Stepwise changes to a 94-residue minibinder against a phosphatase-like domain from Sphingomonadales

The target is the beta-lactamase hydrolase-like protein phosphatase-like domain-containing protein from Sphingomonadales; the sequence used may be one domain of it.

Target sequence: MNRFKRLNSEIAVSPQLSVEDVKEAARQGFRYIINNRPDGESPNQPAGSVIEAAAKEEGLGYIAIPVRAGGLDEKAVVAMAETLKKADKPILAYCFSGTRSAFLWALASAATGESEADILFAEAANAGYDLSPIMALVDSLSESAQAK

Starting binder sequence: ELERLRRLLERAARFAESKGKFSKAAAEEFLKAFRKIKSLSELAYAFYWFAFYFYDQNGDDDEELTRMFRKLASKFAPFSERFLKRLAERARDR

The two are predicted to dock like this:
Amino acid sequence: MNRFKRLNSEIAVSPQLSVEDVKEAARQGFRYIINNRPDGESPNQPAGSVIEAAAKEEGLGYIAIPVRAGGLDEKAVVAMAETLKKADKPILAYCFSGTRSAFLWALASAATGESEADILFAEAANAGYDLSPIMALVDSLSESAQAK
Amino acid sequence: ELERLRRLLERAARFAESKGKFSKAAAEEFLKAFRKIKSLSELAYAFYWFAFYFYDQNGDDDEELTRMFRKLASKFAPFSERFLKRLAERARDR
Repeated sequence: MNRFKRLNSEIAVSPQLSVEDVKEAARQGFRYIINNRPDGESPNQPAGSVIEAAAKEEGLGYIAIPVRAGGLDEKAVVAMAETLKKADKPILAYCFSGTRSAFLWALASAATGESEADILFAEAANAGYDLSPIMALVDSLSESAQAK
Repeated sequence: ELERLRRLLERAARFAESKGKFSKAAAEEFLKAFRKIKSLSELAYAFYWFAFYFYDQNGDDDEELTRMFRKLASKFAPFSERFLKRLAERARDR
């Protein structure tokens, strides 16, 4: 069955992609790949450069916005927000299980004021991703973005 | 209070490591990052980044660790507002 879990019409998330998954994403009409996984997390993990080359071969855009252990850079949320706004849709974002991609999508979407927190939580849940661990953060960020 | 909450995060990372839920290398990177932090709002952000990484690797099937993360979230909630406003402003400026 399809490993690409649609959050909404513009973005899906996925566990680690293979080269064959990139070809399938292109066949399904995806236009852009976001890689949220740092290289070297697992011994058999395809390098981001391998996935980038596969994406390019298929005419897809690609960006790496890695979520690293110990990485505390607001820049990842900002880069995700910019990419969600500007990239050709639909987008496919991936990491180890898709959870970091879904979390980062939720934070970035809330930060821009593009979606209300309740909608983000529902979309993630329908895709099989539980935002409970960051729900208070997403709620507060959405309120801050919309209030002013 | 910064030092108390920092130590609490450090213990959480070591506890997750001891249960086999983090690699030693991942735990050490978080500990290194927590030690450099100088404000409560930045430490709150570090907690959420730690939670991101943890749940992507492990899910939520350890009740003791899940309860620990929820307790930590409540402790950091008061310090999140300023950080969130900055983050929203930067996301819009791009």

Structures and effects alike are computed, the effects by comparing how a structure prediction model rates each interface; nothing here was measured.

Bottom line on Leu84Ala, the first candidate: improved binding, by prediction. Residue 84 lies in the binder's fourth helix, where the leucine packs against target residues Leu137, Ser140 and Leu141. The alanine keeps its contact with Ser140 and Leu141 but no longer reaches Leu137. Nearby, binder Ser80 gains a hydrogen bond to target Ser140, while binder Tyr45 loses its packing on target Glu74. A smaller side chain may simply suit this partly polar patch better, although the contacts alone do not settle the matter. The change enters the baseline.

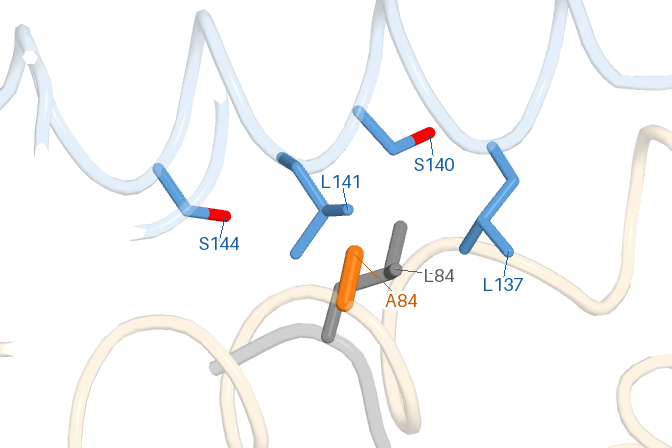
Leu84Ala, with target residues Leu137, Ser140, Leu141 and Ser144; the old side chain is gray, the new one orange and the target's residues blue. Throughout, dashed lines are the polar contacts of just the one model drawn; the text goes by what most predictions agree on, which may be fewer bonds.

If Ala88Val were made in this new baseline, binding of the binder to the target would probably be improved. Position 88 is one helical turn beyond residue 84. The alanine there meets only target Ser144, whereas the valine packs against Ala111, Leu141, Ser144 and Ala145. The likely reason is the larger nonpolar surface, set among mostly nonpolar neighbors. Elsewhere, binder Phe52 picks up packing on target Val67, and binder Asp56 gives up a hydrogen bond to the backbone of target Arg100. Val88 is carried forward.

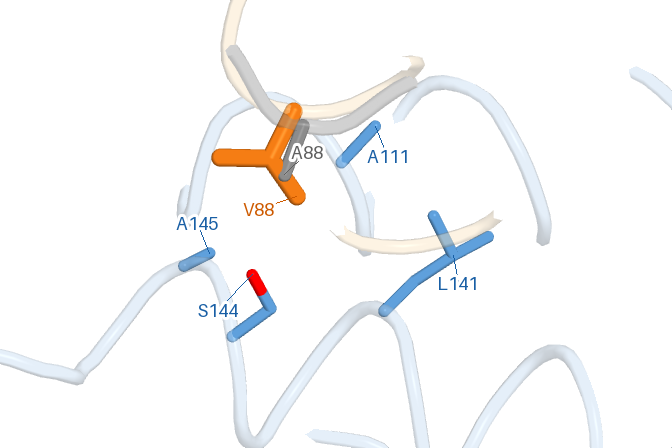
Ala88Val, with target residues Ala111, Leu141, Ser144 and Ala145.

Consider Tyr53Val, which is predicted to worsen binding. Tyr53, in the binder's third helix, packs on target Arg68, Ala69 and Arg100. Valine keeps only the contact with Ala69. The loss probably reflects the shorter side chain, which cannot cover the two arginines as the tyrosine ring does. The baseline retains Tyr53.

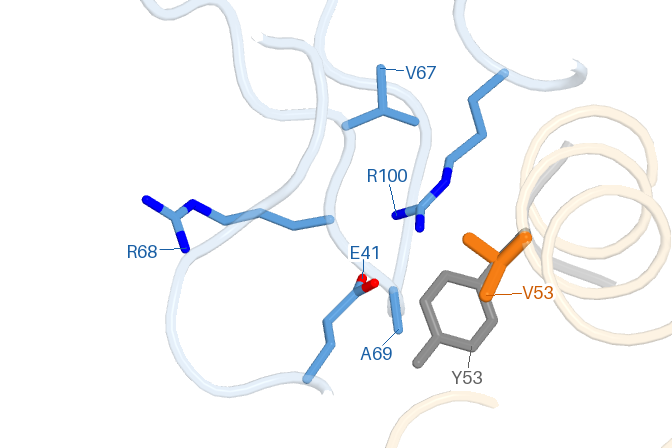
Tyr53Val, with target residues Glu41, Val67, Arg68, Ala69 and Arg100.

In the variant that combines Ala26Lys and Ala46Leu, the binder's predicted hold on the target is much weaker. In the baseline, Ala26 in the second helix lies at the edge of contact with target Ala69, and Ala46 in the third helix packs on target Leu72. The model places neither new side chain reliably, so there are no trustworthy new contacts to compare. Leucine may be too bulky for the space that Ala46 occupies, but the two changes arrive together and neither can be singled out. The baseline stays as it was.

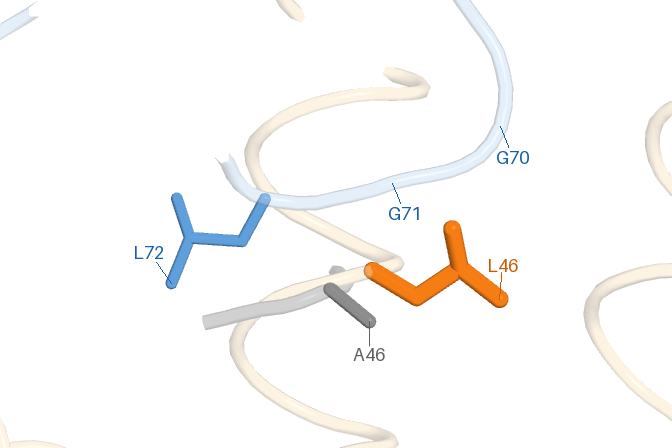
Ala46Leu, with target residues Gly70, Gly71 and Leu72.

Predicted binding affinity following the joint changes Tyr48Glu, Phe52Trp, Glu81Leu and Arg92Thr turns out much lower. Tyr48 packs on target Ile134 and Leu137, and Phe52 on target Val67, Phe103, Leu104, Leu107 and Ile134. Glu81 has only a marginal contact with target Ser140, while Arg92 packs on target Ala145 and makes a hydrogen bond to its backbone. Again the model gives no dependable placement for the replacements. A negative charge at position 48, facing nonpolar residues, is a plausible contributor, though the four effects cannot be separated. None of the changes is kept.

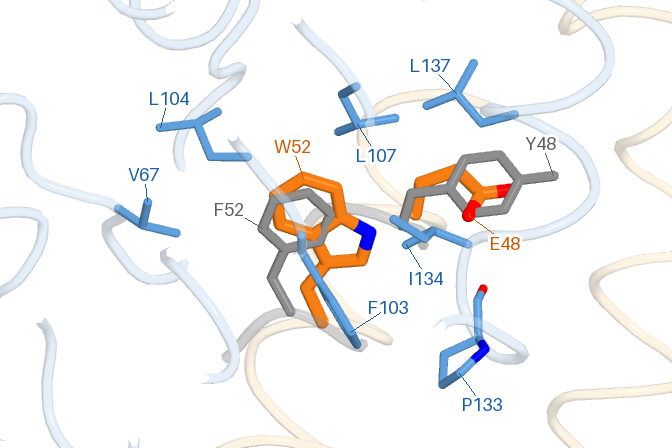
Tyr48Glu and Phe52Trp, with target residues Val67, Phe103, Leu104, Leu107, Pro133, Ile134 and Leu137.

The combined Ala26Lys, Phe52Met, Tyr53Val and Gln57Glu substitution greatly enhances predicted affinity for the target. Lys26 now packs on target Ala69, which the alanine only grazed. Met52 retains Phe103, Leu104 and Leu107 but leaves Val67 and Ile134. Val53 makes only light contact with Val67, Arg68, Ala69 and Arg100, much less than the tyrosine did. Glu57 sits near target Glu41, a pairing of like charges that would not be expected to help. On paper, then, the contacts show more loss than gain and do not explain the size of the improvement. Tyr53Val is unfavorable when modelled alone, so its companions, or the combination itself, presumably compensate. All four changes join the baseline.

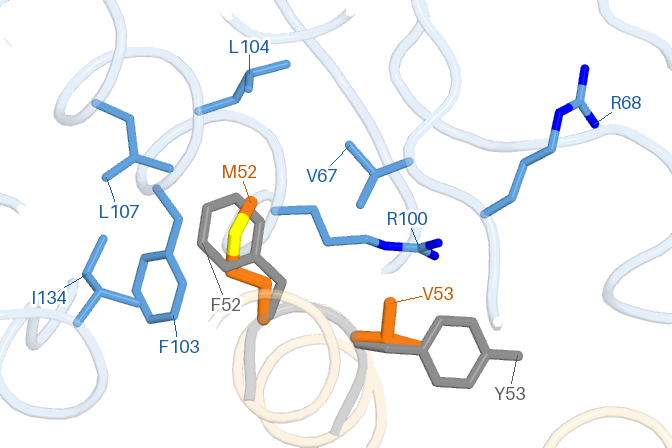
Phe52Met and Tyr53Val, with target residues Val67, Arg68, Arg100, Phe103, Leu104, Leu107 and Ile134.

Bottom line on Ala46Asp: poorer binding, by prediction. In the baseline Ala46 packs on target Leu72. The aspartate instead forms a hydrogen bond to the backbone of that same residue. Binder Trp49 gains packing on target Asp73 and binder Phe83 on target Leu72, while binder Ala33 loses Leu72 and binder Ser80 loses Leu137. The probable cause is that a charged group is poorly suited to a place beside a leucine side chain, and the new hydrogen bond does not make up for it. Ala46 remains in the baseline.

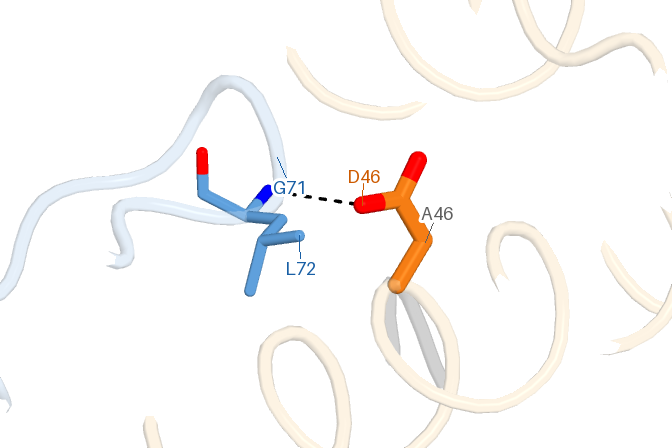
Ala46Asp, with target residues Gly71 and Leu72.

If Lys85His were made, binding of this binder to the target would probably be untouched. Residue 85, in the fourth helix, has only a marginal contact with target Ser144, and the histidine has the same. With so little interface at stake, a neutral result is unsurprising. The baseline keeps Lys85.

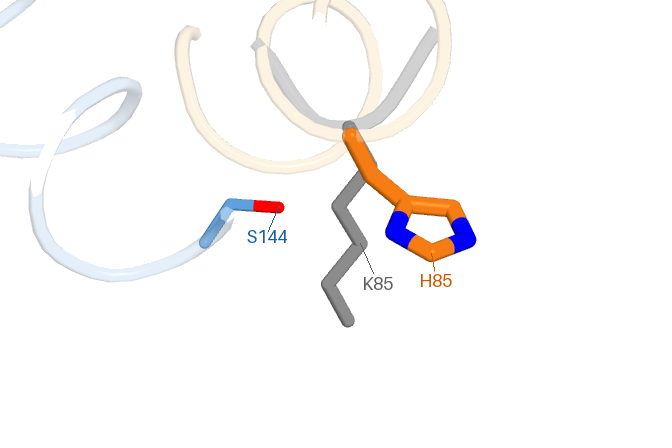
Lys85His, with target residue Ser144.

Consider Tyr45Phe together with Thr66Glu, a pair predicted to improve binding. Position 45 is in the third helix, where the tyrosine packs on target Leu72 and Glu74; the phenylalanine covers both and adds Asp73. Position 66, in the fourth helix, has no steady contact with the target before or after. Binder Trp49 gains packing on Asp73 but loses a hydrogen bond to the backbone of Gly71, and binder Val53 gains packing on Ala69. Binder Met52 lets go of Leu104, and binder Ser80 loses its hydrogen bond to Ser140. The broader contact of a less polar ring at position 45 may account for the gain, but a contribution from Glu66 cannot be excluded. Both changes enter the baseline.

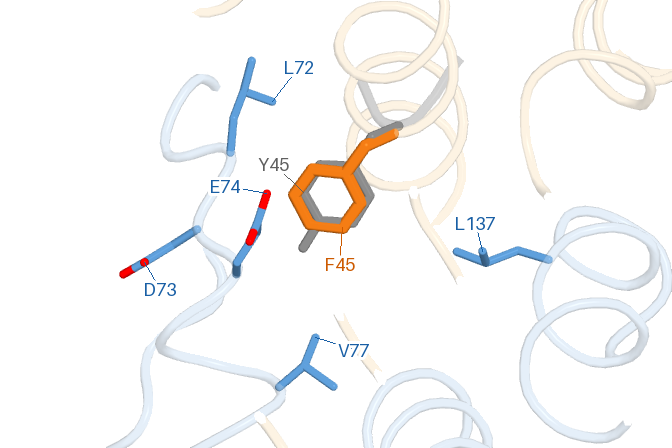
Tyr45Phe, with target residues Leu72, Asp73, Glu74, Val77 and Leu137.

In the Ala77Ile and Phe83Tyr double variant, the binder's predicted hold on the target is weaker. Both positions are in the fourth helix. Residue 77 has a marginal contact with target Ala136 whether it is alanine or isoleucine. At position 83, the phenylalanine packs on target Glu74, and the tyrosine makes a hydrogen bond to it instead. Binder Met52 gains Val67 and Leu104, while binder Val53 loses Ala69 and binder Ser80 loses Leu137; binder Glu81 also comes close to target Glu143, which carries the same charge. These shifts point in both directions and do not identify a cause. The baseline is unchanged.

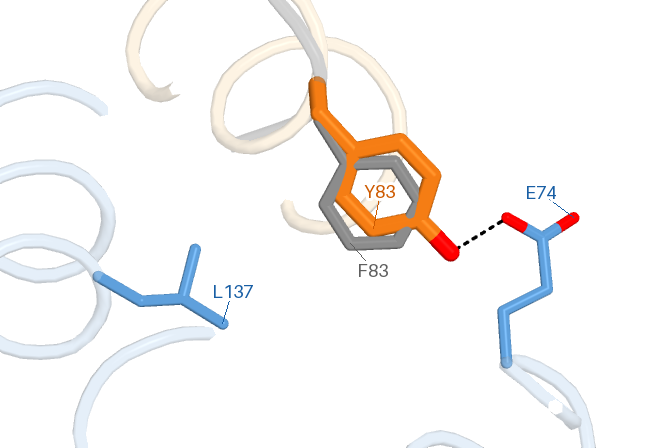
Phe83Tyr, with target residues Glu74 and Leu137.

Predicted binding affinity following Phe45Leu turns out lower. Phe45 packs on target Leu72, Asp73 and Glu74, whereas the leucine has only light contact with Leu72 and Glu74. Binder Trp49 regains its hydrogen bond to the backbone of Gly71 and packs on Val77, and binder Met52 regains Leu104, yet these gains do not offset the change. The likely reason is the loss of the broad aromatic ring. Phe45 stays in the baseline.

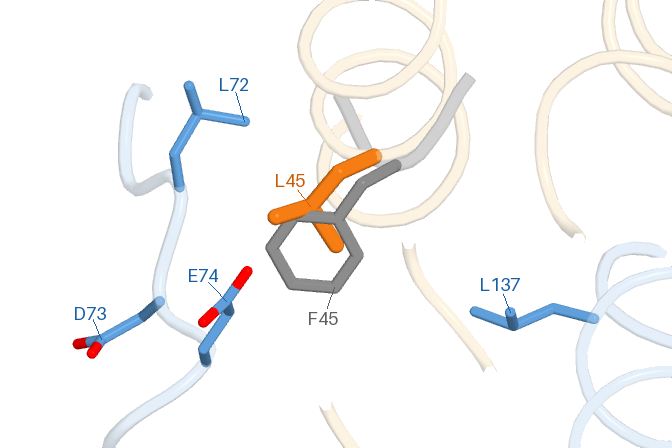
Phe45Leu, with target residues Leu72, Asp73, Glu74 and Leu137.

The combined Phe30Tyr, Glu57Met, Lys85Asn and Val88Asp substitution greatly reduces predicted affinity for the target. Phe30, in the second helix, packs on target Ala69, Gly70 and Leu72; the tyrosine keeps only Ala69. Met57 packs on Glu41 and Phe96, where the glutamate merely sat near a like charge. Asn85 touches Ser144 as lightly as the lysine did. Val88 loses its nonpolar packing on Ala111, Leu141, Ser144 and Ala145, and the aspartate forms a salt bridge with Lys148 instead. Placing a charge in that largely nonpolar patch may be costly, but the four changes are not tested apart. Binder residues Lys26, Glu29 and Ala33 also lose packing. The baseline is retained.

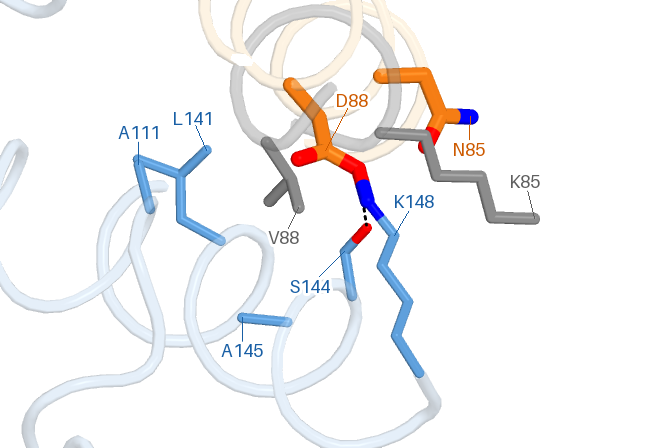
Val88Asp and Lys85Asn, with target residues Ala111, Leu141, Ser144, Ala145 and Lys148.

Bottom line on Phe83Val: improved binding, by prediction. The phenylalanine packs on target Glu74, a charged residue, while the valine packs on target Leu137. Matching one nonpolar side chain with another is a reasonable explanation. Binder Phe45 also gains packing on Val77, and binder Val88 loses its contact with Leu141. Val83 is carried into the baseline.

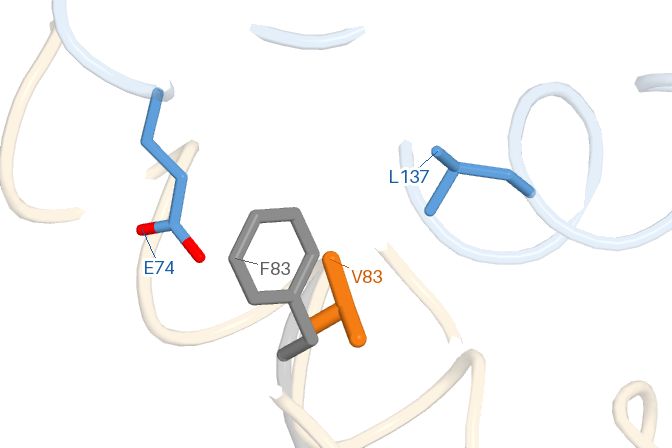
Phe83Val, with target residues Glu74 and Leu137.

If Arg90Ala were made, binding of this binder to the target would probably be nearly untouched. Arg90, late in the fourth helix, forms a salt bridge with target Glu74; the alanine has only a slight contact with Val78. Binder Arg86 also forms a salt bridge with Glu74, which may be why the second one can be spared. Arg90 remains in the baseline.

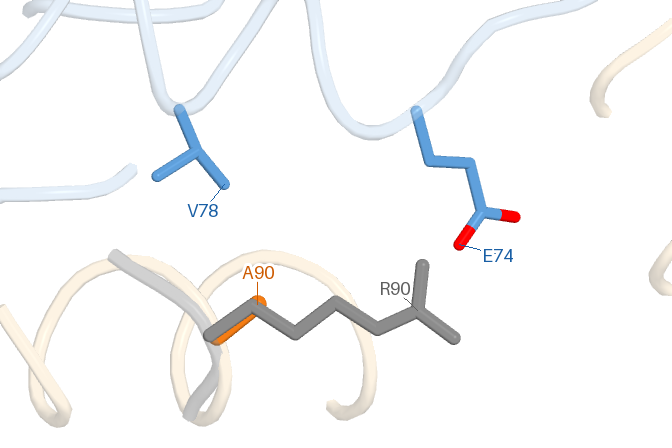
Arg90Ala, with target residues Glu74 and Val78.

Consider Glu29Asp, Phe30Leu, Ala51Ser and Lys85Pro together, a set predicted to leave binding about where it was. Asp29 packs on target Arg68, Ala69 and Gly70, with a salt bridge to Arg68 and a hydrogen bond to the backbone of Gly70, where the glutamate packs only on Ala69. Leu30 keeps Ala69 but loses Gly70 and Leu72. Residues 51 and 85 make only marginal contacts in either form. Binder Arg94 loses its packing on Val78 and its salt bridge with Glu82. Gains and losses may roughly cancel, although the separate effects are unknown. The baseline is not altered.

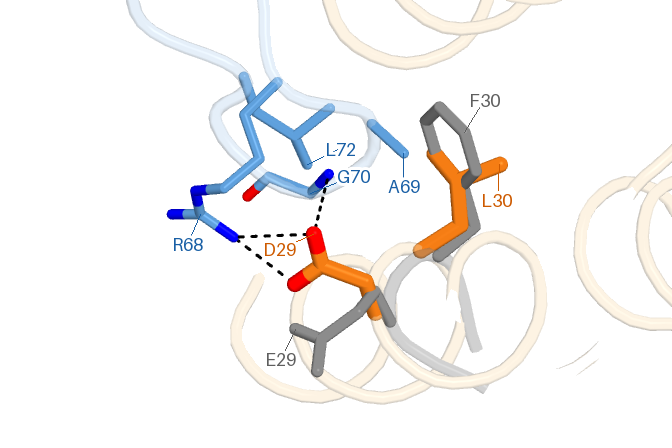
Glu29Asp and Phe30Leu, with target residues Arg68, Ala69, Gly70 and Leu72.

The best candidate overall is therefore the baseline completed by Phe83Val. Relative to the starting binder it carries Ala26Lys, Tyr45Phe, Phe52Met, Tyr53Val, Gln57Glu, Thr66Glu, Phe83Val, Leu84Ala and Ala88Val, and its predicted binding is far better.

Final binder sequence: ELERLRRLLERAARFAESKGKFSKAKAEEFLKAFRKIKSLSELAFAFYWFAMVFYDENGDDDEELERMFRKLASKFAPFSERVAKRLVERARDR

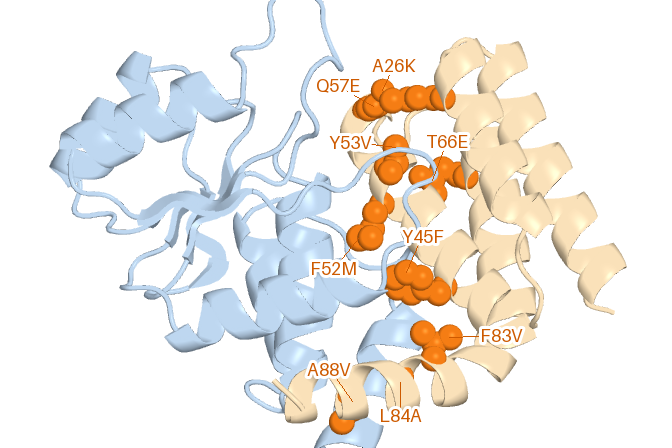
The whole final complex, with the target in pale blue, the binder in pale orange and the side chains that differ from the start as orange spheres.

Taken together, the predictions favor a binder that presents nonpolar side chains, each sized to its place, around target Leu72 and along the target surface formed by Ala111, Leu137, Leu141 and Ala145. Beside Leu72, binder position 45 favors an aromatic residue: phenylalanine appears in an improved pair, and leucine alone is worse. Position 46 favors a small alanine; aspartate is worse alone, and leucine fails in a pair. On the fourth helix, the predictions favor valine at 83, alanine at 84 and valine at 88. Aspartate at 88 occurs only within a much poorer combination, so its own cost is probable rather than shown.

At position 52, methionine belongs to a strongly improved set and tryptophan to a much poorer one, so the preference is tentative. Position 53 depends on context: valine is unfavorable alone but acceptable alongside Lys26, Met52 and Glu57. Phenylalanine at 30 reaches Leu72, and neither tyrosine nor leucine there, each tried only in a group, brings an improvement.

Polar contacts also matter to the model, though less evenly. In the final complex, binder Asp56 forms a salt bridge with target Arg100 and hydrogen bonds to the backbone of Phe96, Ser97 and Thr99, while Trp49 packs around Leu72 and forms a hydrogen bond to the backbone of Arg68. Neither residue was ever varied, so their importance is inferred from contacts alone. An arginine at 86 answers the negative charge of Glu74, and a second at 90 appears dispensable. Position 85 tolerates histidine and offers little to gain. What the predictions advise against is charge placed beside Leu72 and, less certainly, charge facing the nonpolar patch near Ala111 or bulk added where a small residue already fits.